Side-chain substitutions in a minibinder against a Eubacteriales methyltransferase

The site on this methyltransferase from Eubacteriales mixes hydrophobic side chains with charged ones, many of them on loops. A binder has to shield the former from water without burying the latter unpaired. None of these binders has been made or assayed; all structures and outcomes are computed.

The target sequence, possibly one domain of the enzyme: MKKILIEVVCAATAKSYEFLLPAQMSVGVARKKIIEQIIAYEENEDLFQGTETILFCDMEQKEILNEKFTLEESGIYGGNRLILI

The starting 92-residue minibinder: MKKTYRLSAVVEGPNVDPDEVVRIFKSYPNDPAAALVEVKSEPGKFEGTLEMKMTEEEAEKVLRGLKRHIEVVLEDEGVTDFTVTPSAEEVN

Modelled complex:
Amino acid sequence: MKKILIEVVCAATAKSYEFLLPAQMSVGVARKKIIEQIIAYEENEDLFQGTETILFCDMEQKEILNEKFTLEESGIYGGNRLILI
Amino acid sequence: MKKTYRLSAVVEGPNVDPDEVVRIFKSYPNDPAAALVEVKSEPGKFEGTLEMKMTEEEAEKVLRGLKRHIEVVLEDEGVTDFTVTPSAEEVN
């Protein structure tokens, strides 16, 4: 299936991370997977105060992404500036 | 529900050089620090703003995240002895 390589900046670490994800994955599922992988990379279970408080933003649109849309429906094609904050 | 908020972050401290803060923020091109537009600066103080569409609840979460993000960025670059004061104002 079509996959896109996205770069996500995590505000809490000030680092960027890359993820190869199916374009039809929902934003909500992507958010959870990315958060889990960042926690694993950083080896820090306390990095976030609850994953439900972390917002997934597109800085090009300057809006919070809609969790029910797919990455593709949200206009995410790999060049977007994406932030977890 | 969603409104446009002007988010502000004020960075203050005896060792805060606003030109250096701008240089540091611009070195992170894909994150919210680089999106801050400098409004006013003087030795010891930087103020930047960013407009986003969100709910009031989302704005509160973004402010906390923005404060922490700026703290991490500046600390990583060796800036010491500063405070970050975030705020939000509804526009239009």

The binder meets the target through a loop around position 30, its third strand and its second helix. Each variant carries substitutions in the binder and is compared with the template, the best design so far.

The first variant changes E to Q at position 58 and I to V at position 70. Predicted binding rises. On the second helix, Q58 lies against target L55 and I64 just as E58 did, while position 70 makes no lasting contact with either side chain. A neutral amide may be easier to bury than a carboxylate, though the two effects cannot be separated. This variant becomes the template.

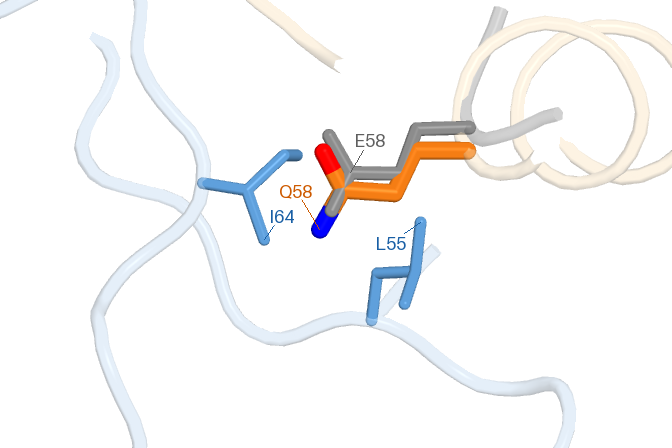
E to Q at position 58 beside target L55 and I64, with the old side chain gray, the new one orange and target residues blue. Dashes in these pictures mark polar contacts in a single prediction; a bond that most other predictions lack is treated as absent in the text.

The variant with E to L at position 51 and H to S at position 69 is modelled as a far weaker binder, and cannot be placed reliably on the target. In the template, E51 only grazes target K62, whereas H69 hydrogen-bonds to the backbone of target A11 and rests against target A11 and A14. Serine is probably too short to do both jobs. The template stays.

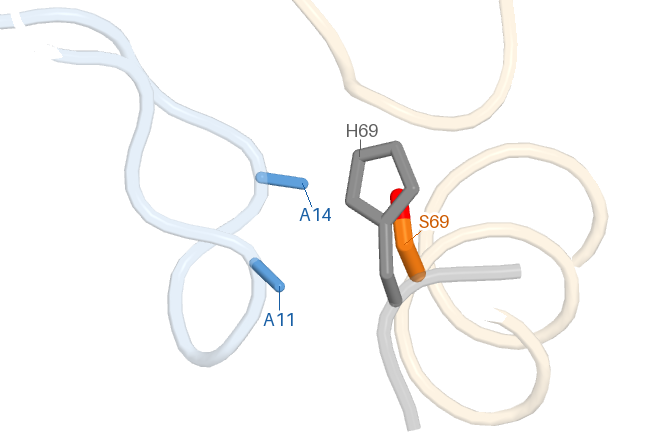
H to S at position 69, with target A11 and A14.

A mutant combining P to M at position 43, E to M at position 47 and H to S at position 69 should bind far less avidly than the template. Its placement is also uncertain. P43 and E47 have no stable target contacts to lose, so suspicion falls on the missing histidine, but the methionines may contribute.

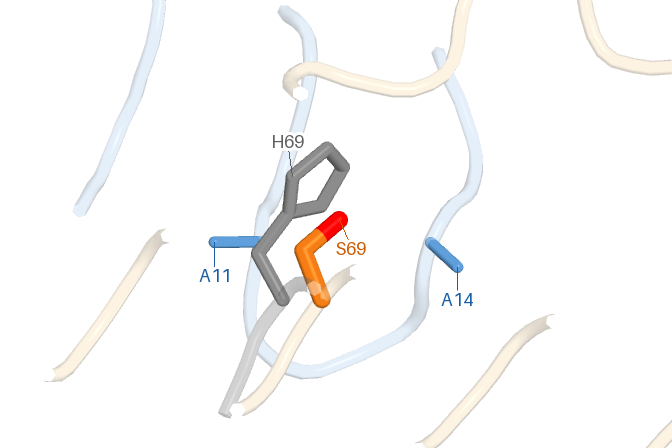
Target A11 and A14 around the H to S substitution at position 69.

With P to E at position 29, R to L at position 68 and V to Q at position 73, the modelled complex seems much more loosely bound. The original residues just brush target R81, A12 and A14, respectively. The variant has no dependable binding geometry, and such light contacts do not reveal why.

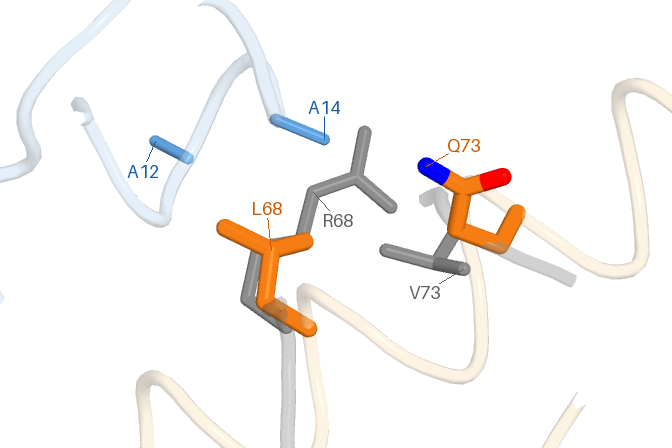
R to L at position 68 and V to Q at position 73 near target A12 and A14, with the variant overlaid on the template's pose.

The predicted affinity conferred by E to D at position 51, Q to F at position 58 and L to F at position 66 trails the template's by a wide margin, with no clear docking arrangement. Q58 normally fits against target L55 and I64, while E51 and L66 lightly touch target K62 and I85. Phenylalanine suits hydrophobic neighbors chemically, but two rigid rings may need more room than this helix has.

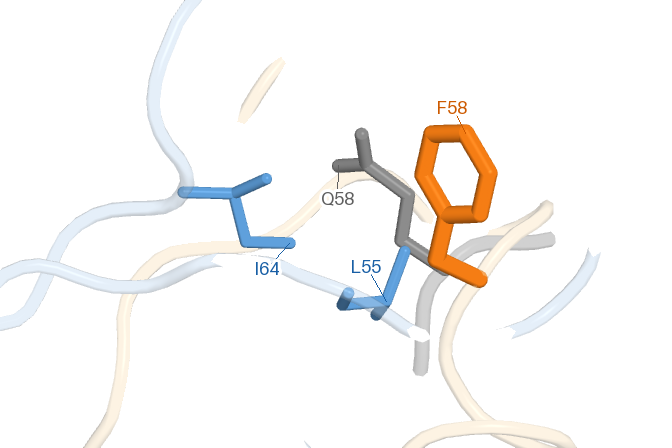
Q to F at position 58, with target L55 and I64.

For V to P at position 39 and K to D at position 45, the prediction is weaker binding. Neither strand position holds a target contact before or after, yet binder P32 loses its packing against target I83. Proline lacks the backbone NH used in strand pairing, so it may disturb the sheet and shift the nearby loop.

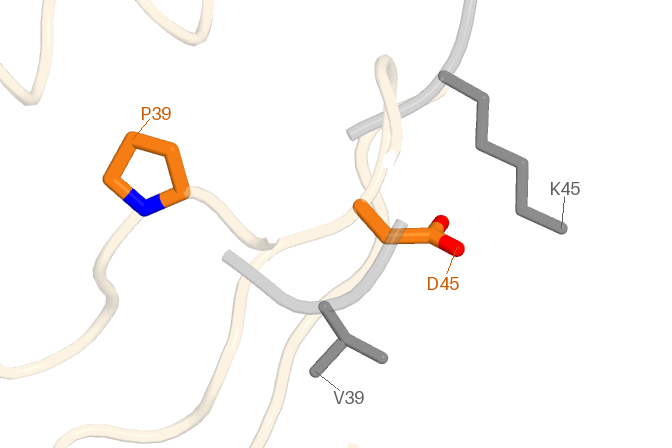
V to P at position 39 and K to D at position 45, with the template overlaid on the new pose and no target residue close enough to draw.

After substituting V to I at position 62 and E to K at position 71, predicted binding holds about steady. I62 keeps valine's contact with target I85 and also reaches target L55, while position 71 stays out of contact. Meanwhile, binder D31 lets go of target V9, and binder K61 of target T53 and L55. Gains and losses may cancel, and the template is kept.

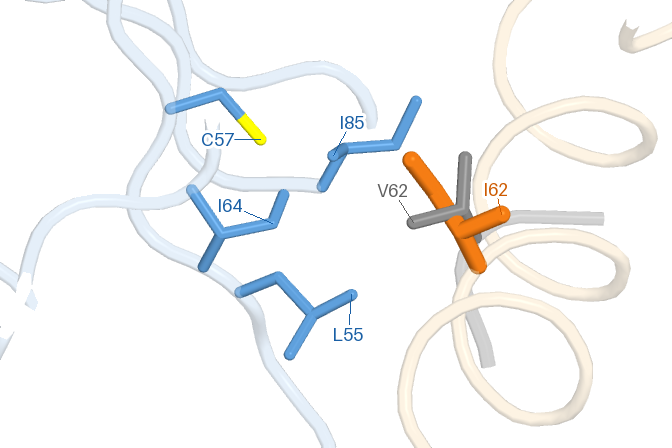
V to I at position 62 among target L55, C57, I64 and I85.

The variant with only P to M at position 43 and E to M at position 47 is modelled as a much weaker binder. Neither methionine engages the target, but the binder's loop repacks: P32 moves from target I83 to target V9, D31 loses target V9, and L36 meets target I83. The effect appears indirect. Since this pair is costly with H69 intact, the earlier triple substitution says little about serine.

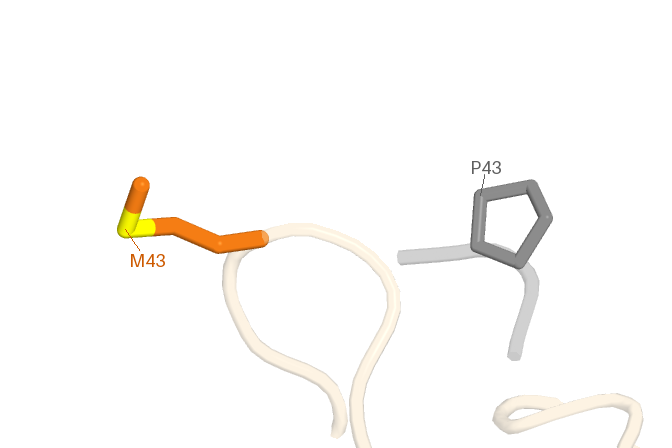
P to M at position 43, with the template overlaid on the new pose and no target residue within drawing range.

The mutant with K to V at position 2 and V to M at position 73 should bind less avidly than the template. V2 gives up lysine's glancing contact with target E63 and I64, and M73 only skims target A14, as valine did. Binder P32 gains target M59 while binder D31 loses target V9. These small shifts offer no clear cause.

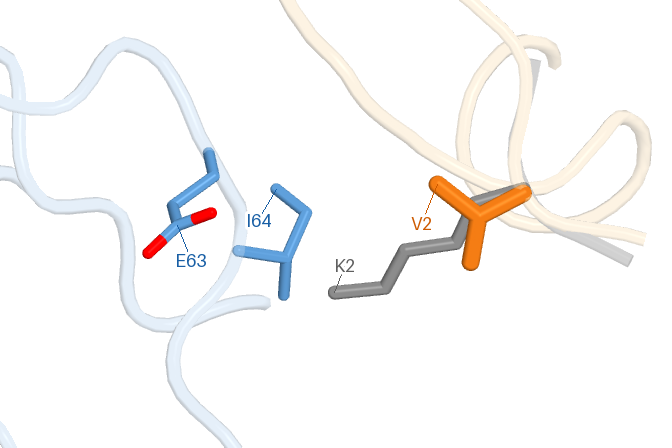
K to V at position 2, with target E63 and I64.

With K to H at position 2 and V to Y at position 62, the complex is predicted to be far looser, and its arrangement is uncertain. K2 is peripheral, but V62 sits directly against target I85. A spot that accepts isoleucine may be too tight for tyrosine's ring and hydroxyl, although the histidine cannot be ruled out.

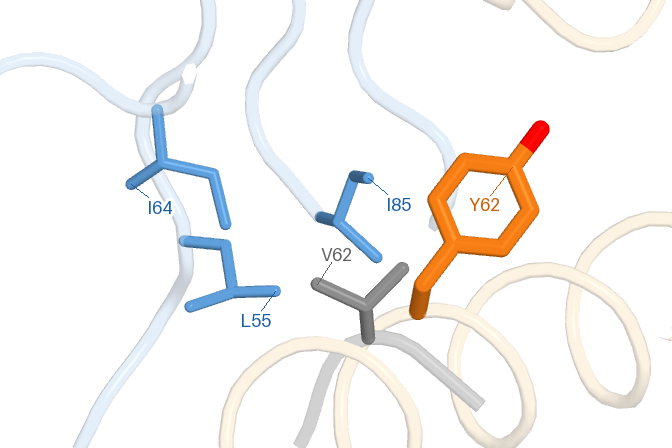
V to Y at position 62, with target L55, I64 and I85.

The computed affinity with A to V at position 35, M to R at position 52 and K to R at position 53 falls far below the template's, and no reliable pose emerges. In the template, A35 grazes target M59, and M52 lies against target C57, K62 and E63. Binder K53 forms a backbone hydrogen bond with target K62 and touches target E63. Arginine could keep that backbone bond, so the likelier problem is a charge in methionine's place beside a target lysine.

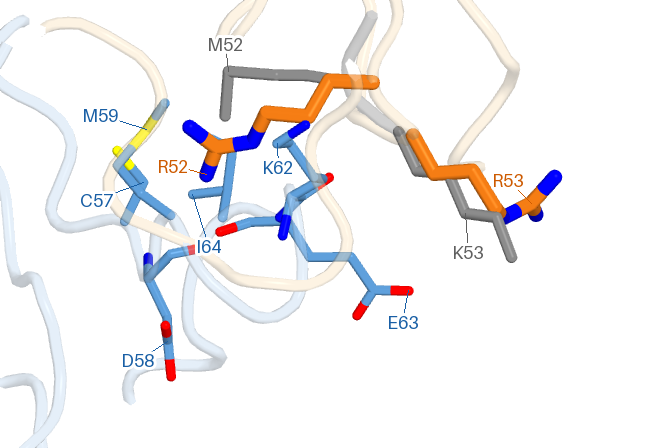
M to R at position 52 and K to R at position 53 near target C57, D58, M59, K62, E63 and I64, with the variant overlaid on the template's pose.

For N to E at position 30 and D to N at position 76, the prediction is essentially no difference. E30 leans on target R81 as asparagine did, with no salt bridge appearing despite the opposite charges. N76 adds a faint touch on target A14 to the existing one on target T13. The template is unchanged.

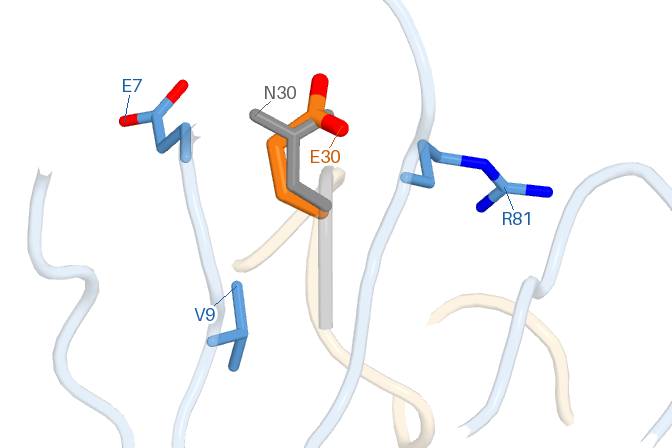
N to E at position 30, with target E7, V9 and R81.

The next variant changes D to T at position 31, E to R at position 51 and K to Q at position 67. Modelled binding rises. T31 keeps aspartate's contact with target V9, R51 still only grazes target K62, and position 67 remains out of contact. Elsewhere, binder Y28 gains target A14, binder M52 trades target E63 for I64, binder Q58 trades target L55 for I54, and binder K61 leaves target T53. An uncharged, methyl-bearing threonine plausibly suits a valine neighbor better, but credit belongs to the set. All three are carried into the new template.

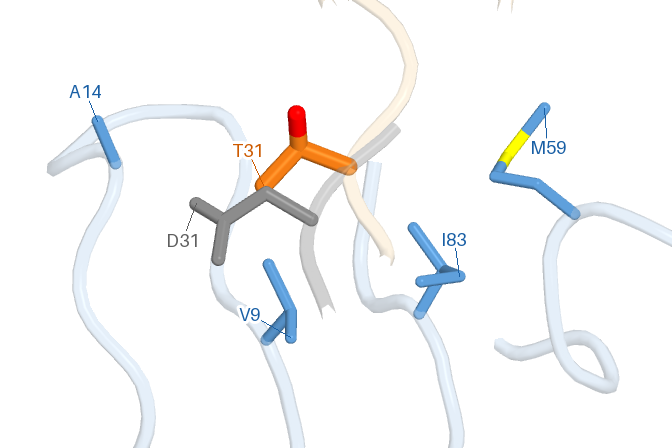
D to T at position 31, with target V9, A14, M59 and I83.

The variant with K to S at position 2, K to D at position 40 and H to S at position 69 is predicted to bind far more weakly, without a trustworthy pose. Of the three original residues, only H69 holds the target, at A11 and A14. Every variant containing S69 fares badly, which suggests the histidine matters, though it is never replaced alone.

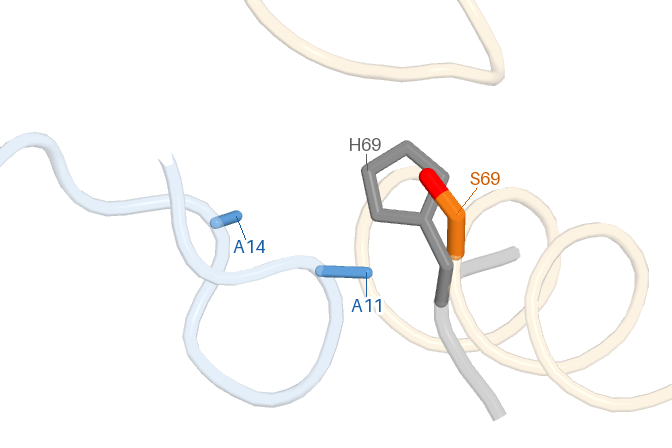
The H to S substitution at position 69 beside target A11 and A14.

The mutant with R to M at position 68 and V to L at position 72 should bind much less avidly than the template, and its position on the target is unresolved. R68 brushes target A12, and V72 rests on target T13. Leucine may fit this loop poorly, or the arginine may matter more than its light contact implies, since both variants replacing it fall sharply.

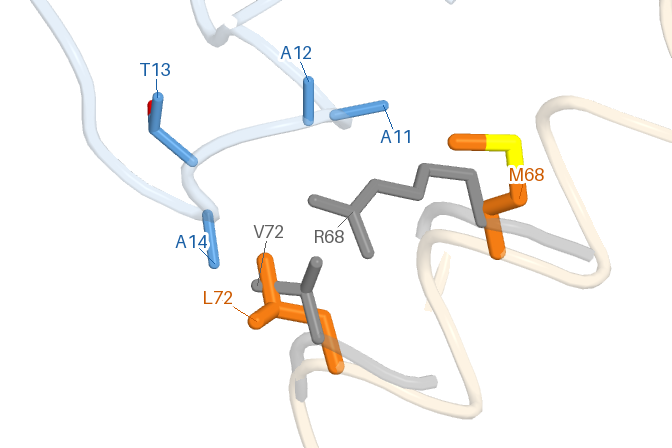
R to M at position 68 and V to L at position 72, with target A11, A12, T13 and A14.

With V to A at position 72 and T to E at position 80, the modelled complex seems far more loosely bound. A72 loses target T13 and only skims target A11 and A12, while position 80 has no steady contact either way. Binder M52 loses target I64, binder Q58 slips from target I54 to L55, and the salt bridge from binder K61 to target E52 breaks. Together with the leucine variant, this hints that valine's size and shape suit position 72. The template stays.

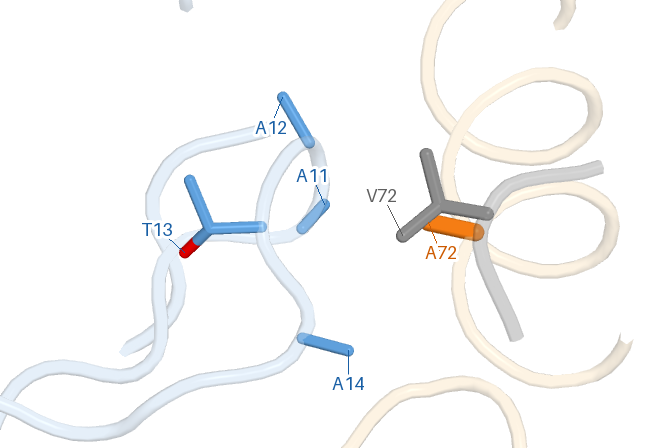
V to A at position 72, with target A11, A12, T13 and A14.

The best design is the last template, carrying T31, R51, Q58, Q67 and V70. It is predicted to bind far better than the starting design, with a confidently modelled interface.

Its sequence: MKKTYRLSAVVEGPNVDPDEVVRIFKSYPNTPAAALVEVKSEPGKFEGTLRMKMTEEQAEKVLRGLQRHVEVVLEDEGVTDFTVTPSAEEVN

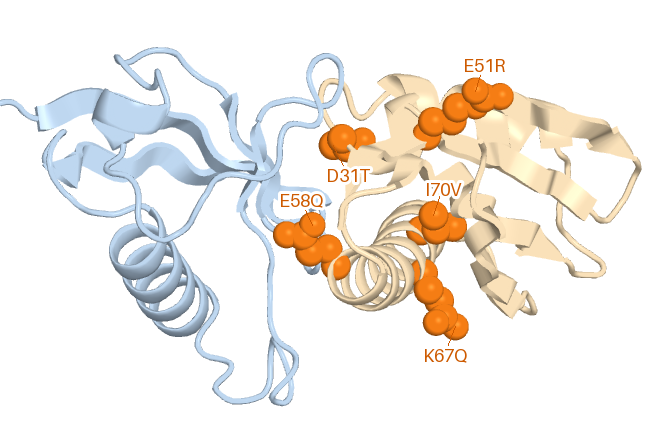
The final complex, with the target pale blue, the binder pale orange and side chains that differ from the start as orange spheres.

The predictions favor compact, uncharged side chains over this target's hydrophobic surface. On the binder's helix, that means Q58 against target I54 and I64, and valine or isoleucine at position 62 against target I85. Further along, they favor keeping H69, bonded to the backbone of target A11, and V72 against target T13, while K61 supplies a charge partner for target E52. On the strand, M52 covers target F56, K62 and I64. In the loop, T31 and P32 cover target V9 and I83, and either asparagine or glutamate at position 30 can face target R81.

Because substitutions come in groups, the cautions are inferences. The predictions disfavor aromatic rings at binder positions 58 and 62, arginine at 52, serine at 69, and leucine or alanine at 72. They also argue for care away from the interface, where a proline in a strand or a pair of new methionines can accompany weaker modelled binding without touching the target.